# Designing a minibinder for BrxF

The target is BrxF, a BREX-3 system P-loop-containing protein from Kroppenstedtia.

Target sequence: MNSLLVQLGEKMDQVRSQRHRLIFLVHTEEKKQSLTELLKQLDAVHMNLSLLLSERLKEHPLNKRPLKVGRMVSEIVHQTESETLCFDRIELVFHPDLQQDPLRLFENVSGNKTILVCWPGEYDGSALSYAQPGHPEYIKVPFPQAFVLQI

Starting binder: MISMYDLVKKFVEIRGSEFSKEEIEKFLKLFKKLEKKYGKEELIKILKKSAALKKLAEFFEKGNYENLEEQIKKNFSPDELQIFLEYIIYLQ

Predicted complex (target, then binder):
């Protein structure tokens, strides 16, 4: 049995009692193949969030898009029958013109379903981060280690 | 004719898929389309707002390359190119 799959299963069991049923999957570039293999083994609906949002947002004027993102993600989650969803490829969410708080965005949709998020940045044992200090997309937010799987 | 969305979906369907020569040629054609729409300087500025696309923006900002397709394959992973294609949909 794949050790990562067992670890994820344990975290998914633990997260069911949380207000936000949210788990981040974090990998190094060298471990990308392991993430790909793990995602194939999950019994979850897999979604390319950047693609889904790009397709929906392009129909709206640029200045109206920040107001639409939260609802669009919520609709995607609500319309999906599975109790577990995996958002793969989320980089668009960090775009400064969208004015999103990425952690809050995923928390808001994880109340009734388990949401797995492939985090393209890093986790240092206490905080999720993305981009570098000084860059417009830079973010560093506390998140409990129990609900982060490092691959 | 295949829509932009269908083309991007095909390219990003499998995480980390290798790009063929034909697919890189289409990628470059799409980049030139955006360059025409926004102008080179403005497009580079837009792309630099994205941490995932900053490296690509700097590559094109530097200027012309001989064997551009080969240089793209050498300098960028499939994931980096796929993220750009997803972003093209947003920039339309």

All structures and binding effects here are computed rather than measured, and they could be mistaken.

1. Would you keep or drop a binder carrying V8I+E86R+Y87W+I89Q? Drop it; predicted binding suffers badly. In the starting design, V8 rests on the target's L51, Y87 on its L92 and H95, and I89 on its S54 and K58. The binder's E86 hydrogen-bonds to the target's N48 and forms a salt bridge with its R89. The variant has no dependable placement on the target, so its contacts cannot be read, and this round cannot single out any one replacement.

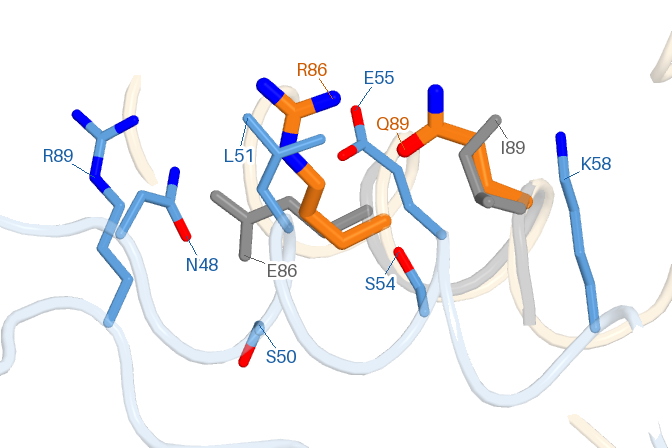
E86R and I89Q near the target's N48, S54, K58 and R89, with old side chains in gray, new ones in orange and target residues in blue. Throughout, dashed lines are the polar contacts of just the one model drawn; the text goes by what most predictions agree on, which may be fewer bonds.

2. Does A52L impair binding to the target? Yes, binding is predicted to be severely impaired. A52, in the binder's fourth helix, only grazes the target's E91, Y130 and E137, whereas leucine presses against E91. The binder's Y5 and K9 also lose their contacts with the target. There may be too little room here for a bulky, greasy side chain, especially beside a charged group.

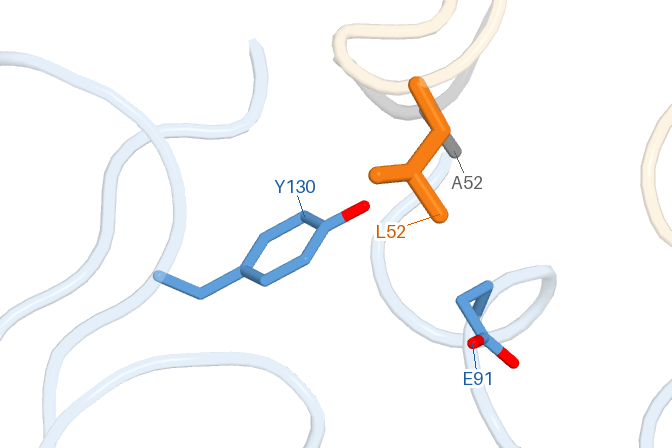
A52L beside the target's E91 and Y130.

3. What does K49L do to the interaction with the target? Nothing notable; the modelled interaction holds. K49, in the binder's third helix, lies against the target's P96 and forms a salt bridge with its D97. Leucine cannot pair with a charge and merely brushes the surface around H95 and H135, while the binder's Y90 picks up a hydrogen bond to D97. The salt bridge seems dispensable, but with no gain the starting design remains the best so far.

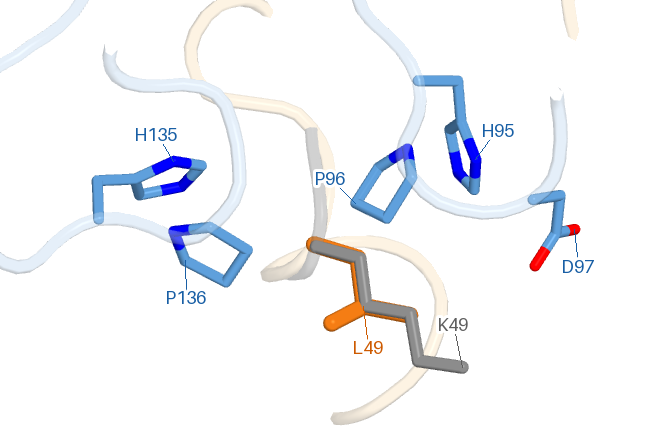
K49L near the target's H95, P96, D97 and H135.

4. Is I83R positive, negative or null for affinity? Null, the prediction suggests. I83, in the binder's sixth helix, sits against the target's R89 and E91. Arginine forms salt bridges with the target's E29 and E91, but also brings its positive charge close to R89. Attraction and repulsion may cancel on this patch of mixed charge, and the replacement is not kept.

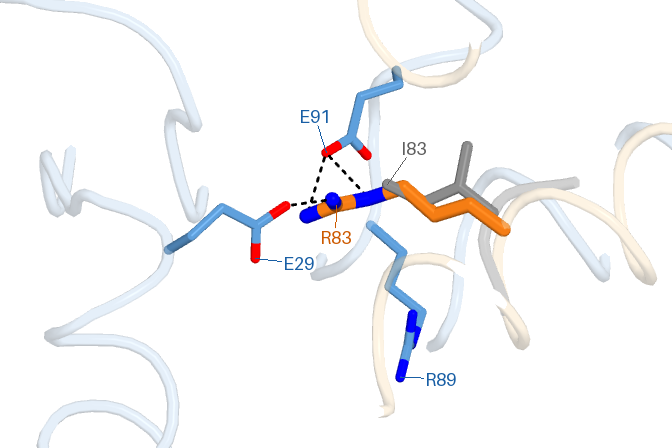
I83R among the target's E29, R89 and E91.

5. How would you rate E86R alone as a modification to the binder? Very harmful to predicted binding. Arginine lies along the target's S50 and L51, but gives up glutamate's hydrogen bond to N48, backbone hydrogen bond to S54 and salt bridge with R89. A long, positive side chain probably fits poorly in a site bordered by the target's own arginine. This replacement could be enough to account for round 1, though that does not clear the others made there.

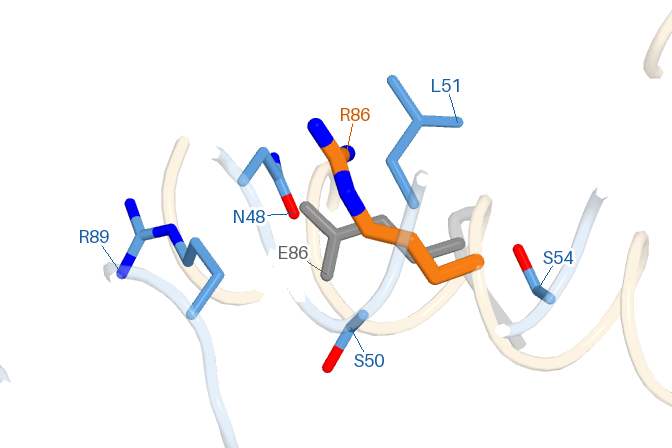
E86R with the target's N48, S50, L51, S54 and R89.

6. Good or bad for binding: A51S? Bad, according to the prediction. The binder's A51 nestles against the target's Y130 and A131 and makes a backbone hydrogen bond to E137. Serine keeps that bond and the Y130 contact but loses A131. Its hydroxyl may cost more to bury than it earns in a spot that suits a methyl group.

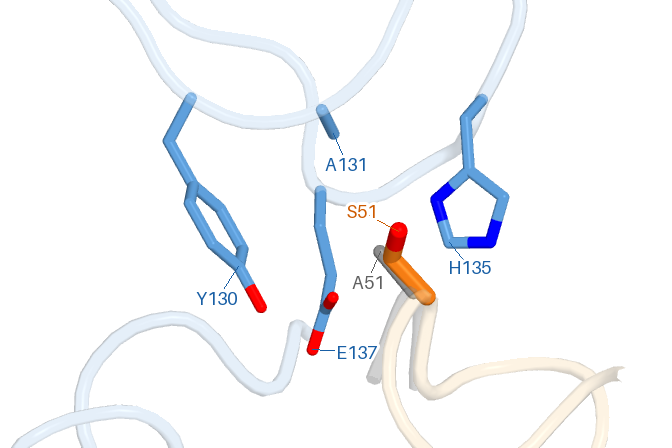
A51S beside the target's Y130, A131, H135 and E137.

7. Would you keep the Y90D variant or drop it? Drop it; computed binding falls sharply. Y90, in the binder's sixth helix, fits among the target's S54, L57, R65, L92 and L98, with a backbone hydrogen bond to R65. With aspartate, no reliable bound arrangement emerges. A short, charged side chain presumably cannot fill this leucine-lined pocket as an aromatic ring does.

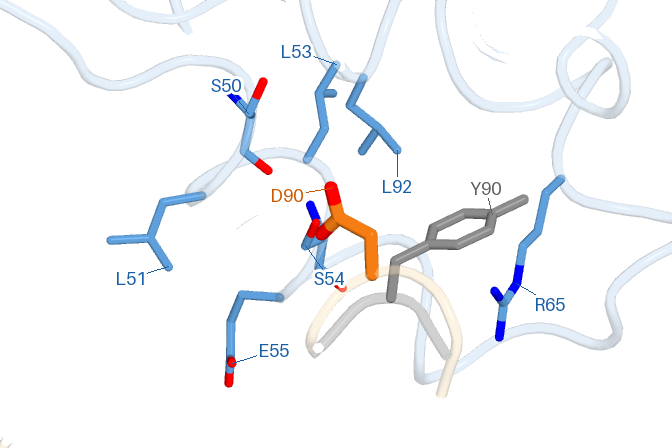
Y90D, overlaid on the earlier design's pose, near the target's S54, R65 and L92.

8. Does D79A impair binding? No; predicted binding is left intact. D79, in the binder's sixth helix, touches the target's K32 and forms a salt bridge with its R89, which alanine scarcely reaches. That charge pair seems to add little. The binder's Y5 and K9 also lose their target contacts at no evident cost, so the same loss is unlikely to explain rounds 2 and 5. The starting design stays in place.

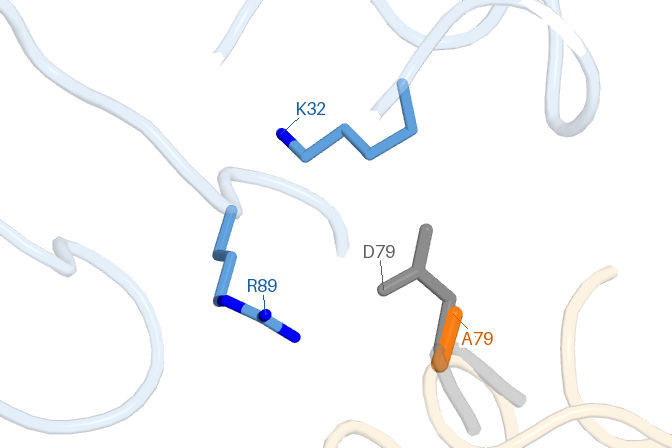
D79A near the target's K32 and R89.

9. Say what I46K does to the interaction. It tightens the modelled interaction. I46, in the binder's third helix, has no lasting contact with the target, and lysine only skims the target's H95. Elsewhere, the binder's Q82 settles against the target's R89 and Y90 reaches its L62, while Y5 and K9 again let go. The lysine's own contacts do not explain the gain, which may be indirect. The I46K variant becomes the best design so far.

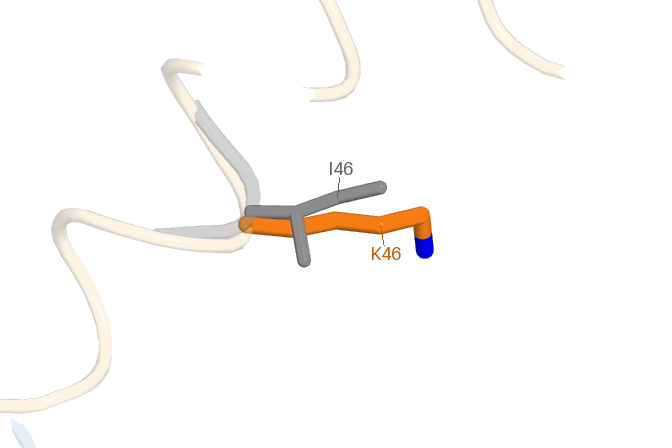
I46K, with no target residue near enough to be drawn.

10. Rate A51S+E80I+E86D+Y87R as positive, negative or null for affinity. Negative, going by the prediction. The binder's S51 keeps alanine's contacts this time and adds a backbone hydrogen bond to the target's H135. Isoleucine at binder position 80 removes a negative charge near the target's E29, but the shorter aspartate at 86 loses the hydrogen bond to its N48. Arginine at 87 trades a hydrogen bond to the target's H95 for a salt bridge with E137. A51S is suspect after round 6, yet the loss cannot be pinned on it.

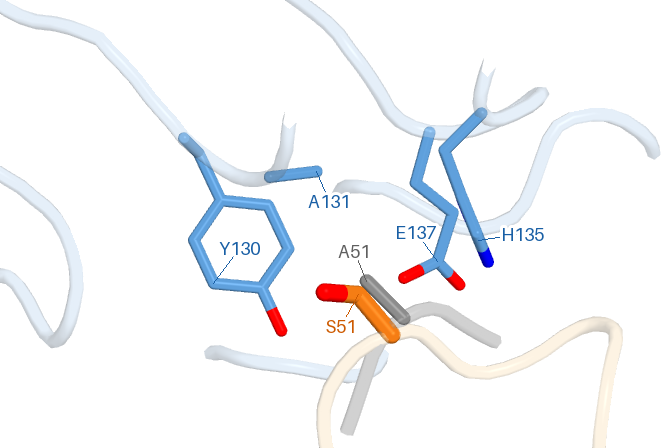
A51S with the target's Y130, A131, H135 and E137.

11. How would you rate Q82F as a modification? Harmful to predicted binding. Glutamine and phenylalanine at this sixth-helix position both lie against the target's R89, and the binder's E86 even regains its salt bridge with that arginine, which is absent in the best design so far. The contacts leave the decline unexplained, although a polar side chain may simply suit these charged surroundings better.

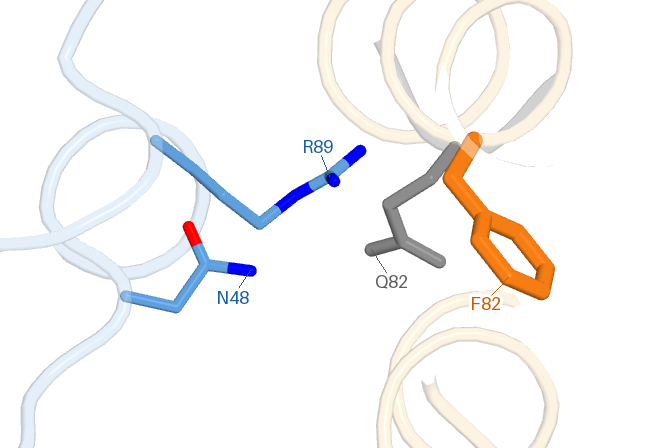
Q82F near the target's N48 and R89.

12. Good or bad for binding: Y90N? Very bad, in the prediction. The binder's tyrosine now contacts the target's L62 as well as S54, L57, R65, L92 and L98, and with asparagine the binder finds no convincing position on the target. Since asparagine is neutral, charge alone is unlikely to explain round 7. Both replacements point to a need for the large ring.

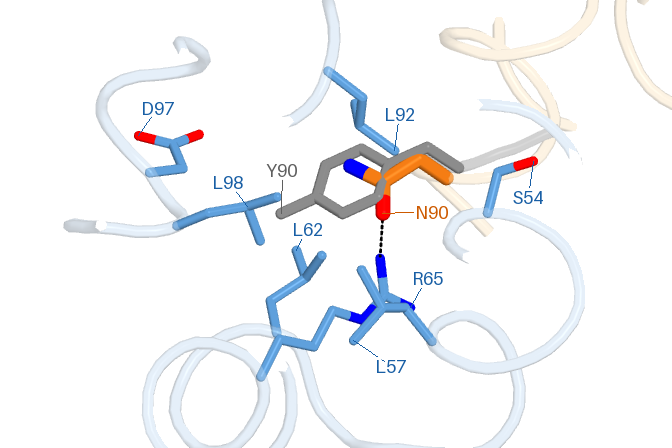
Y90N among the target's L57, L62, R65, L92 and L98.

13. Would you keep the K48L variant or drop it? Either way; predicted binding barely shifts. K48, in the binder's third helix, hydrogen-bonds to the target's H135 through the backbone, and leucine preserves that bond. The side chain appears to matter little here. The best design so far keeps its lysine.

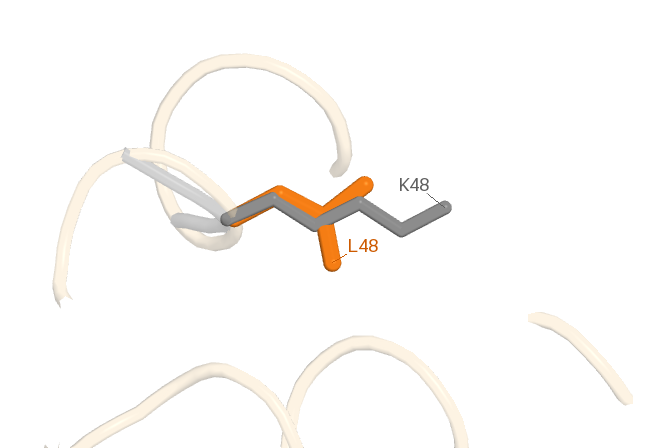
K48L, with no target residue within drawing range.

14. Does K49I+A52V+Y87L+I89P impair binding? Yes, the predicted damage is large. On the binder, isoleucine at 49 loses the target's P96 and D97, valine at 52 presses on its E91, and leucine at 87 exchanges its H95 for L92. Proline at 89 hardly meets the target, where isoleucine lay against S54 and E55. Proline may distort the sixth helix right beside Y90, and valine may crowd its site as leucine seems to in round 2, but these effects cannot be separated.

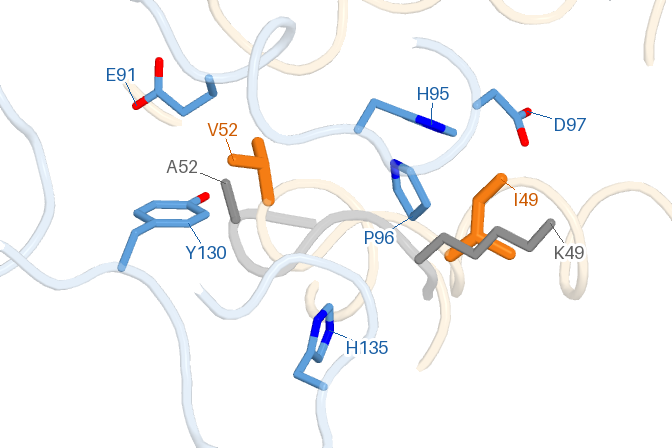
K49I and A52V near the target's E91, H95, P96, D97 and Y130.

15. What does I83T do to the interaction? It is predicted to tighten it. The binder's isoleucine rests on the target's E91, while threonine instead hydrogen-bonds to the target's R89. That arginine also gains a backbone hydrogen bond from the binder's D79 and a salt bridge with its E86. A small, uncharged hydroxyl side chain may help organize these partners without the repulsion seen in round 4. I83T joins I46K in the best design so far.

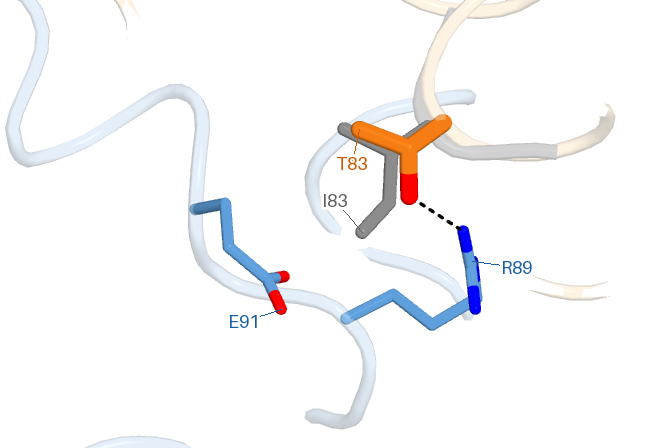
I83T beside the target's R89 and E91.

16. Is F19P positive, negative or null for affinity? Negative, as modelled. Position 19 lies in a binder loop, and neither residue makes a stable contact with the target. Elsewhere, the binder's A52 and Y87 gain contacts with the target's E91 and L92, while its Y90 and Q92 lose the target's L62 and K58. These shifts offer no clear explanation, though proline could disturb the binder's own fold.

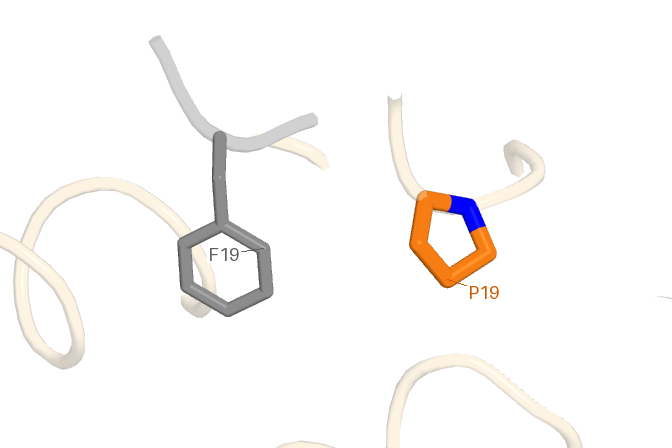
F19P, with the old binder overlaid on the new pose and no target residue near enough to be drawn.

17. Rate K48F+E80R+T83L+E86S as a modification to the binder. Beneficial to predicted binding, and all of them are kept. Arginine at binder position 80 turns a like-charge encounter with the target's E29 into a salt bridge. Leucine at 83 gives up threonine's hydrogen bond but lies against the target's R89 and E91. Serine at 86 loses the bonds to the target's N48 and R89 but hydrogen-bonds to the backbone of its L51. Phenylalanine at 48 loses the backbone bond to the target's H135, and the binder's D79 gains a salt bridge with the target's K32. Better charge matching is a plausible cause, but no replacement is tested alone.

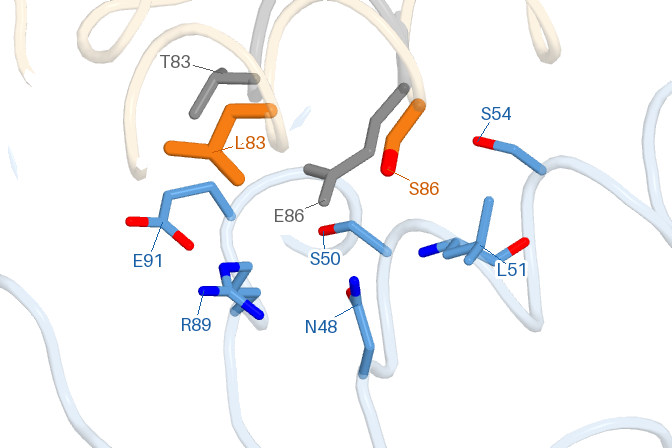
E86S and T83L with the target's S50, L51, S54, R89 and E91.

The best design overall comes from round 17 and differs from the start by I46K+K48F+E80R+I83L+E86S. It is predicted to bind far better than the starting design, with a confidently modelled interface.

Final binder: MISMYDLVKKFVEIRGSEFSKEEIEKFLKLFKKLEKKYGKEELIKKLFKSAALKKLAEFFEKGNYENLEEQIKKNFSPDRLQLFLSYIIYLQ

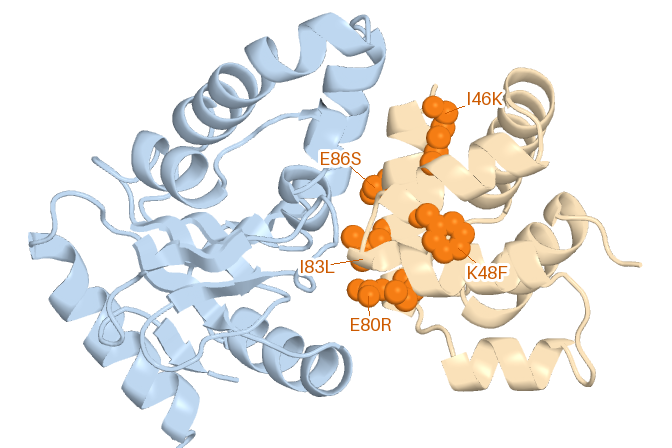
The final complex, with the target in pale blue, the binder in pale orange and side chains that differ from the start as orange spheres.

The predictions favor a binder that leans on its sixth helix, with tyrosine at position 90 filling the target's pocket of L57, R65, L92 and L98. Alongside it, the binder's Y87 meets the target's H95 and I89 covers its S54 and E55, although neither is changed alone. In the fourth helix, alanine is preferred at 51 and 52, close against the target's Y130 and E91.

Around the target's E29 and R89, the favored binder has arginine at 80, glutamine at 82, an uncharged residue at 83 and serine at 86. Threonine at 83 helps by itself, whereas R80, L83 and S86 are supported only as a group with F48. Lysine at 46 is also favored, for unclear reasons, and positions 48, 49 and 79 tolerate the single replacements tried. The predictions argue against short polar residues at binder position 90, arginine at 86, added bulk at 52, serine at 51, phenylalanine at 82 and proline at 19.